# Minibinder variants against UPF0237 protein T472_0207140

The target was UPF0237 protein T472_0207140 from Clostridia.

Target sequence: MKAFITVIGKDRVGIIHGITSVLKDCNVNVLDIIQTRVESYFTMIMFVDLEGMSTDYKVLKSSLDDAGDKLGVTVKIQHEDVFNSMHKL

Starting binder sequence: SALRRLLARFLRIIRRAKRTLSPKEQMVKIMISLAKLIAEVFDELLKAEGEERKRTAKALRRLMEINRNFHKMSVDEIEKLVEELVAQN

Every structure and outcome described here was computed, and none has been tested in the laboratory.

## The surface around target Thr36 and Val38

The first candidate carried Met31Gln in binder helix 2, where methionine had nestled among target Thr36, Arg37, Val38, Tyr41 and Thr43. It came out far behind the starting design in the prediction, so that design remained the template, the best binder so far. The glutamine variant could not be placed reliably on the target. A polar amide was probably a poor substitute for a nonpolar side chain in such an enclosed spot.

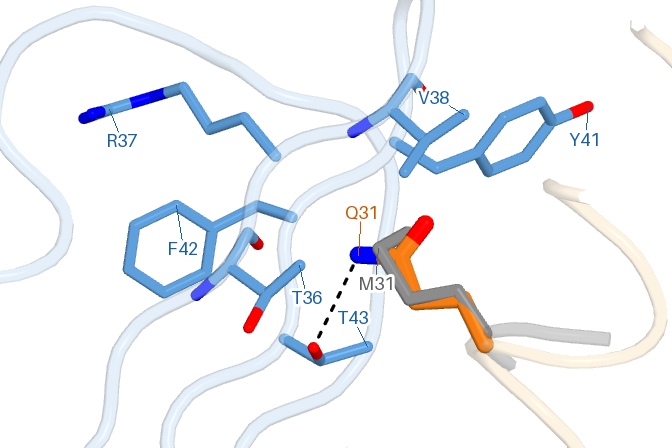
Met31Gln among target Thr36, Arg37, Val38, Tyr41 and Thr43, with the old side chain gray, the new one orange and target residues blue. These views use one predicted model apiece and draw its polar contacts as dashes; a bond that most other predictions lack is treated as absent in the text.

Phe70Met replaced a ring in binder helix 3 that had rested on target Thr36 and Val38. The prediction put this candidate behind the template. Methionine reached only Thr36, while binder His71 lost its contacts with target Thr36 and Arg37, and binder Lys36 left target Ile8. The ring may have both covered Val38 and steadied its neighbour.

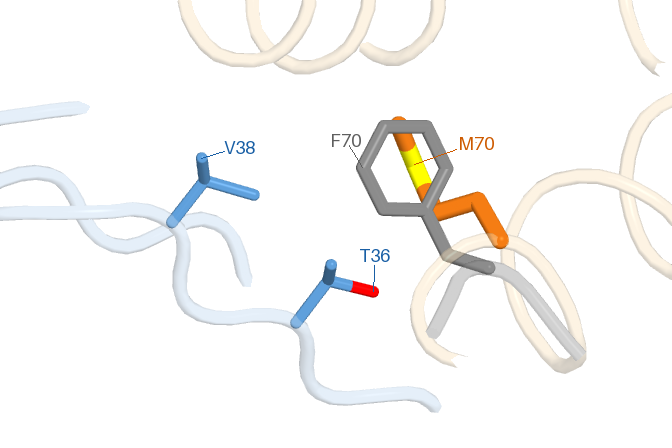
Phe70Met beside target Thr36 and Val38.

## The strands around target Gln78

Ala39Pro+Phe42Tyr altered two helix 2 residues: the alanine had a backbone hydrogen bond with target Gln78, and the phenylalanine lay against target Phe4 and Gln78. The pair came out about level with the template and was not kept. Proline preserved the backbone bond, and tyrosine touched target Phe4 and Phe47. Proline usually strains a helix, so a cost and a benefit could have cancelled.

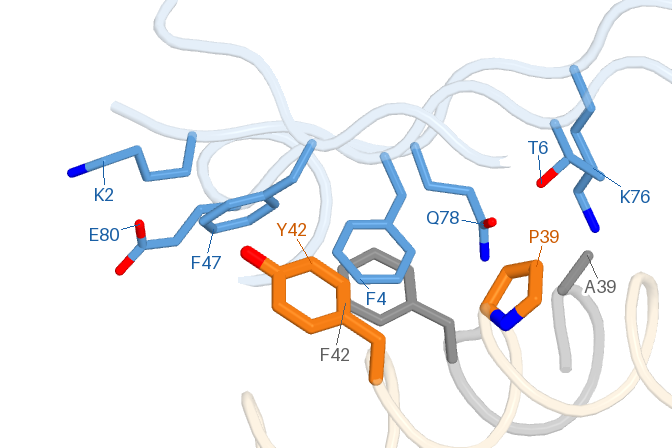
Ala39Pro+Phe42Tyr with nearby target residues, including Phe4, Phe47 and Gln78.

Ala39Asn put an amide on the same binder position, whose only contact had been the backbone bond with target Gln78. This candidate fell behind in the prediction. Asparagine kept that bond, leaned on target Thr6 and Gln78, and hydrogen-bonded to Thr6. The added contacts may not have repaid the cost of stripping water from a polar group.

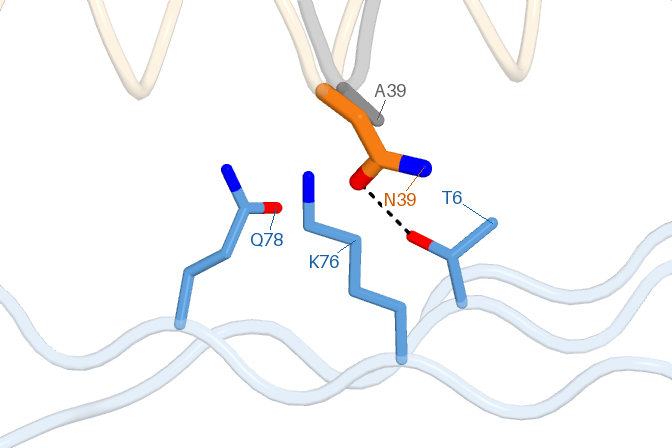
Ala39Asn near target Thr6, Lys76 and Gln78.

Ala39Ile+His71Met changed that alanine together with a helix 3 histidine, which had touched target Thr36 and hydrogen-bonded to the backbone of target Arg37. The result was roughly a tie, and the template stayed. Isoleucine kept the backbone bond and reached target Thr6 and Lys76, while methionine lay on target Thr36 and Val38 without bonding to Arg37. Binder Lys36 and Met64 lost touch with target Ile8 and Ile34, respectively, and binder Asn67 lost its hydrogen bond to Thr36. New nonpolar contact plausibly offset these losses.

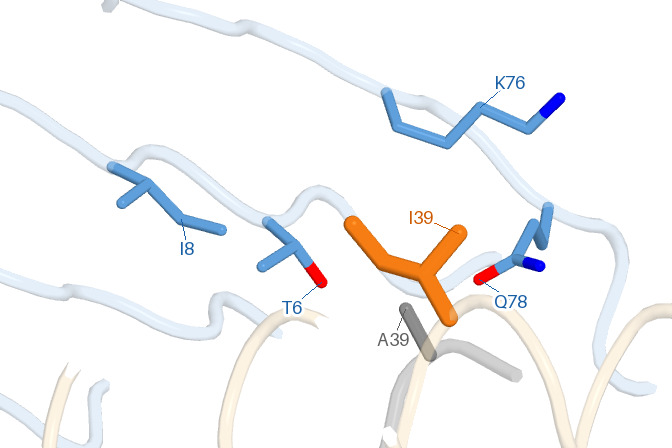
Ala39Ile among target Thr6, Ile8, Lys76 and Gln78.

## The stretch from target Asp32 to Glu39

Met27Arg changed a helix 2 residue that had only grazed target Val38. It came out ahead in the prediction and became the template. Arginine also just brushed Val38, so direct contacts did not explain the gain. A charged side chain may simply have suited the rim of the interface better than a greasy one.

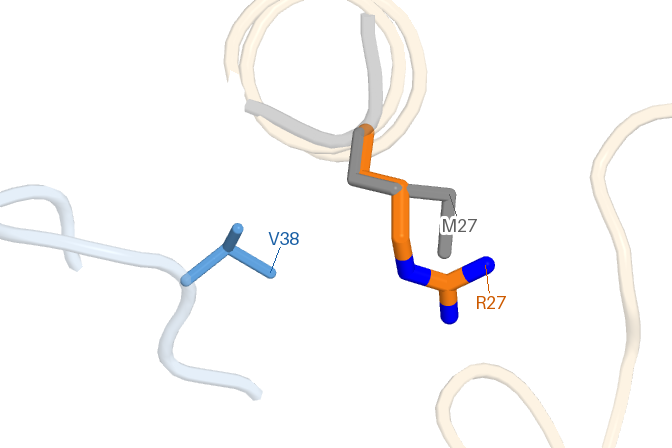
Met27Arg near target Val38.

With Arg27 in place, the next candidate was Val28Ile+Met64Asp. The valine in helix 2 had touched target Val38, Glu39 and Tyr41, and the methionine in helix 3 had covered target Phe4 and Ile45. The pair finished far behind. Isoleucine kept the same partners, but aspartate made no lasting contact. Binder Lys24 also left Glu39, and binder Asn67 lost its bond to target Thr36. A charge facing a hydrophobic patch was the likelier cause, although neither mutation was tried alone.

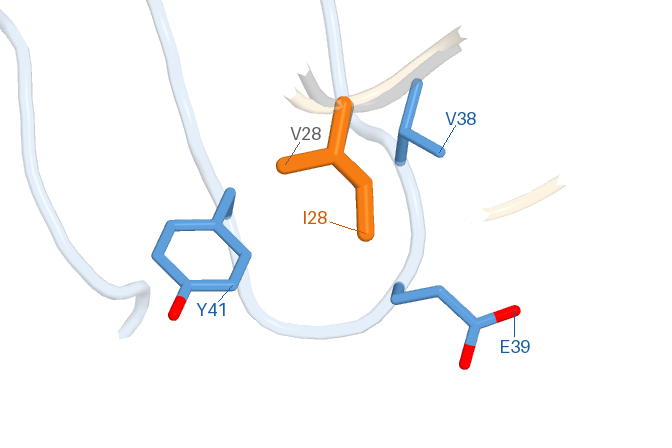
Val28Ile against target Val38, Glu39 and Tyr41.

Arg68Phe replaced a helix 3 arginine that had formed a salt bridge with target Asp32 and lain along target Ile34. The prediction placed it far behind the template. The ring only skimmed Ile34, and both the salt bridge and the bond from binder Asn67 to target Thr36 disappeared. Arginine apparently suited this site by offering a charged tip on a long nonpolar stem.

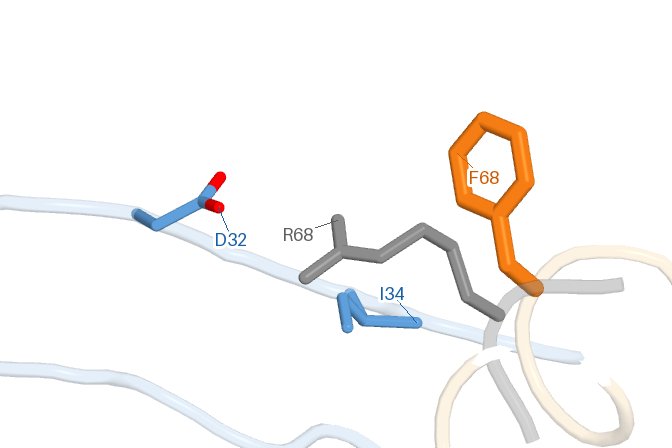
Arg68Phe beside target Asp32 and Ile34.

In helix 2, Lys24Ile changed a residue that had rested against Glu39 in a target loop. This candidate came out far behind. Isoleucine still touched Glu39, but binder Asn67 again lost its bond to target Thr36. Removing a positive charge beside the glutamate may have mattered, even though no salt bridge had been modelled there.

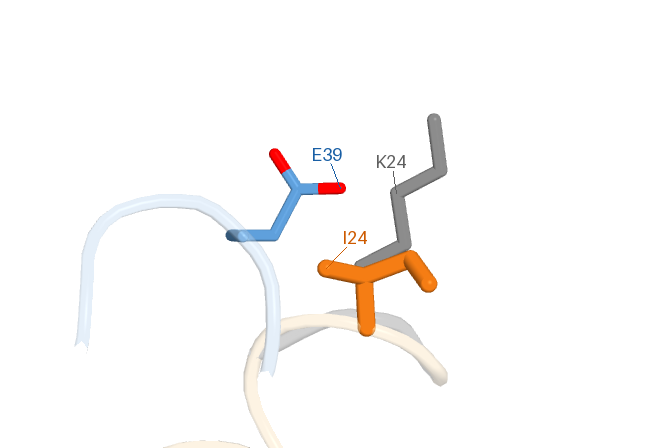
Lys24Ile next to target Glu39.

## Across the target's sheet

Ala39His returned to the binder alanine that shared a backbone hydrogen bond with target Gln78. It landed far behind in the prediction. Histidine hydrogen-bonded to target Thr6 and Gln78 and pressed against Lys76 and Gln78, while binder Leu46 picked up target His79. However, the backbone bond was gone, as was the salt bridge from binder Asp43 to Lys76. The ring seemed to displace interactions worth more than those it added.

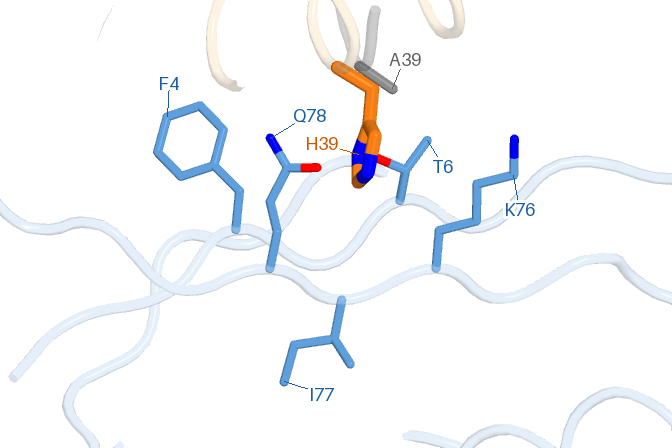
Ala39His with target Phe4, Thr6, Lys76, Ile77 and Gln78.

Ile32Val removed one carbon from a helix 2 side chain that had spanned target Ile8 and Tyr41. The candidate came out far behind the template. Valine held on to Ile8 but no longer met Tyr41, which suggested that the full reach of isoleucine was needed to cover this hydrophobic surface.

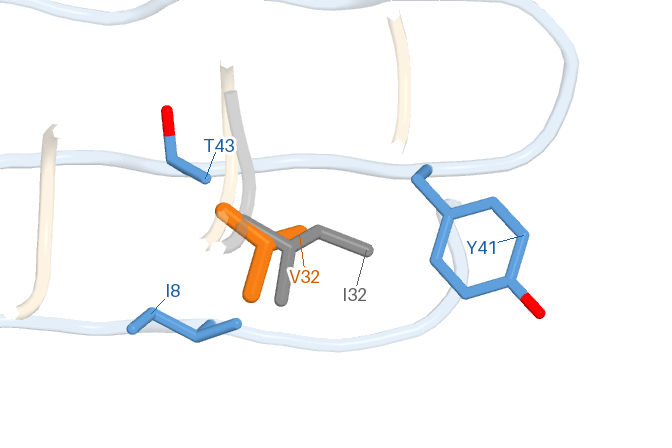
Ile32Val near target Ile8, Tyr41 and Thr43.

Ala39Tyr+Lys58Phe combined another mutation of the alanine beside target Gln78 with one at a helix 3 lysine that had scarcely reached target Leu89. The prediction left the pair behind. Tyrosine kept the backbone bond and lay against target Lys76 and Gln78, while phenylalanine found no stable partner. As with histidine, binder Asp43 lost its salt bridge to Lys76. This pointed to crowding by an aromatic ring at position 39, though Lys58Phe could have contributed.

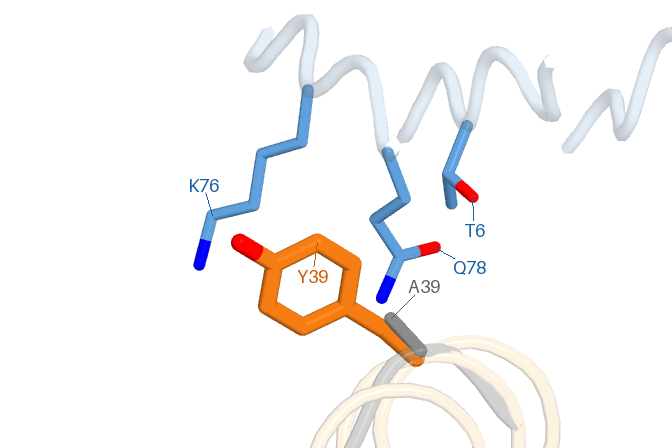
Ala39Tyr beside target Thr6, Lys76 and Gln78.

Leu45Ile+Arg68Val altered a helix 2 leucine touching target Val82 and the arginine that engaged target Asp32 and Ile34. Together they fell far behind. Isoleucine and valine preserved the contacts with Val82 and Ile34, but the salt bridge was lost, along with the bond from binder Asn67 to target Thr36. The resemblance to Arg68Phe made the missing arginine the main suspect, without clearing Leu45Ile.

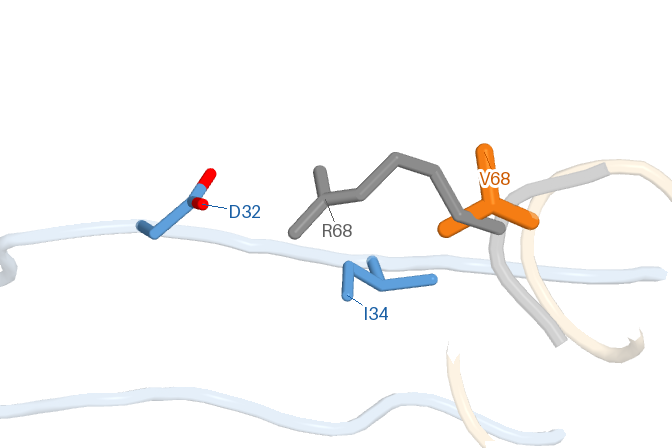
Arg68Val with target Asp32 and Ile34.

## Target Phe4 and the edges of the site

Phe42Tyr was next tried alone, adding a hydroxyl to a binder ring that touched target Phe4, Gln78 and Val82 in the template. It came out ahead and was carried forward. Tyrosine stayed on Phe4 and Gln78, left Val82 and showed no new hydrogen bond, so the contacts gave no clear explanation. Its earlier level result might have reflected the accompanying proline or the different template.

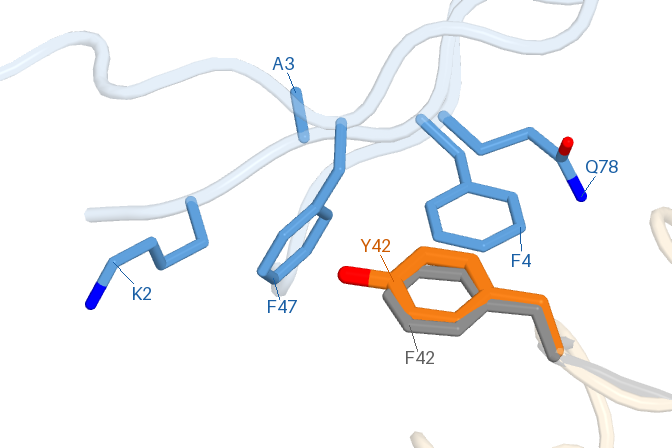
Phe42Tyr near target Lys2, Ala3, Phe4, Phe47 and Gln78, with the old binder overlaid on the new pose.

Lys24His+Leu46Lys changed opposite ends of helix 2, where the lysine had touched target Glu39 and the leucine target Glu80. This candidate ended far behind the new template. Both contacts persisted, Lys46 added target Val82, and binder Met64 gained target Phe47. Meanwhile, binder Val28 lost Glu39 and binder Asn67 lost target Ile34. As with Lys24Ile, less positive charge near Glu39 was a plausible cause, but the two mutations were not separated.

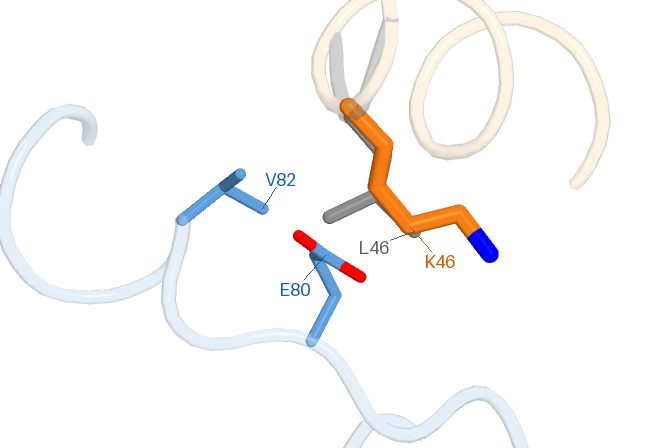
Leu46Lys beside target Glu80 and Val82, with the old binder overlaid on the new pose.

Ile38Ala+His71Asn shortened two binder side chains. The isoleucine in helix 2 had sat on target Phe4 and Ile45, and the histidine had touched target Thr36 while bonding to the backbone of target Arg37. The pair came out ahead in the prediction and became the template. Alanine retained only Phe4, and asparagine only the hydrogen bond. Smaller residues may have let the helices settle more comfortably, but the contacts did not establish this or show which mutation helped.

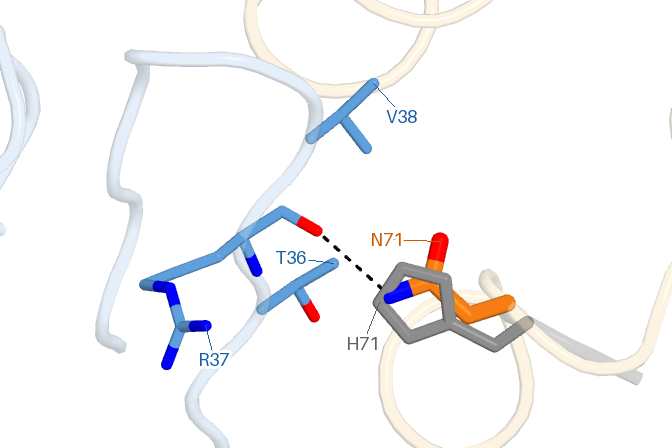
His71Asn alongside target Thr36, Arg37 and Val38.

## The whole interface

The best design overall carried Met27Arg+Ile38Ala+Phe42Tyr+His71Asn. It came out far ahead of the starting design in the prediction, with a confidently modelled interface.

Final binder sequence: SALRRLLARFLRIIRRAKRTLSPKEQRVKIMISLAKLAAEVYDELLKAEGEERKRTAKALRRLMEINRNFNKMSVDEIEKLVEELVAQN

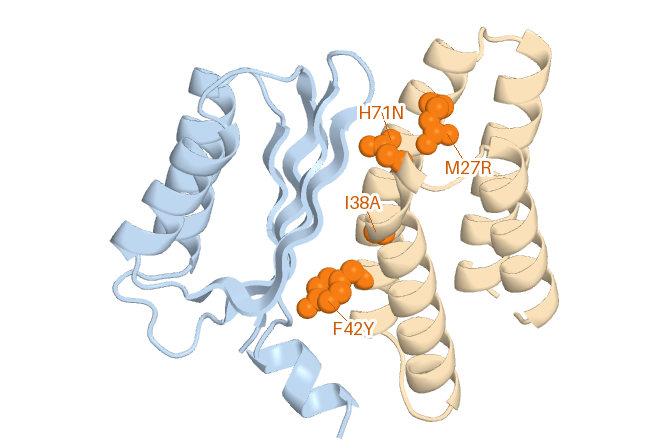
The final complex, with the target pale blue, the binder pale orange and side chains that differ from the start shown as orange spheres.

The predictions favored a binder that laid nonpolar side chains across the target's strands. Single mutations supported Met31 among target Thr36, Val38 and Tyr41, Ile32 spanning target Ile8 and Tyr41, and Phe70 over Thr36 and Val38. Near target Phe4, tyrosine was preferred at binder position 42, while Met64 and a small Ala38 had support only from paired mutations.

Around this core, the predictions favored complementary charges: binder Arg68 at target Asp32, binder Lys24 beside target Glu39, and binder Asp43 at target Lys76. Arginine was preferred to methionine at binder position 27. The best design also kept hydrogen bonds from binder Asn67 to target Thr36 and from binder Asn71 to the backbone of target Arg37.

The changes to avoid, by these predictions, were polar replacements for binder Met31 and probably Met64, a shorter side chain at position 32, and loss of the positive residues at 24 and 68. At binder position 39, nothing tried improved on alanine, and candidates with an amide or aromatic ring there came out behind despite touching more of the target at that spot.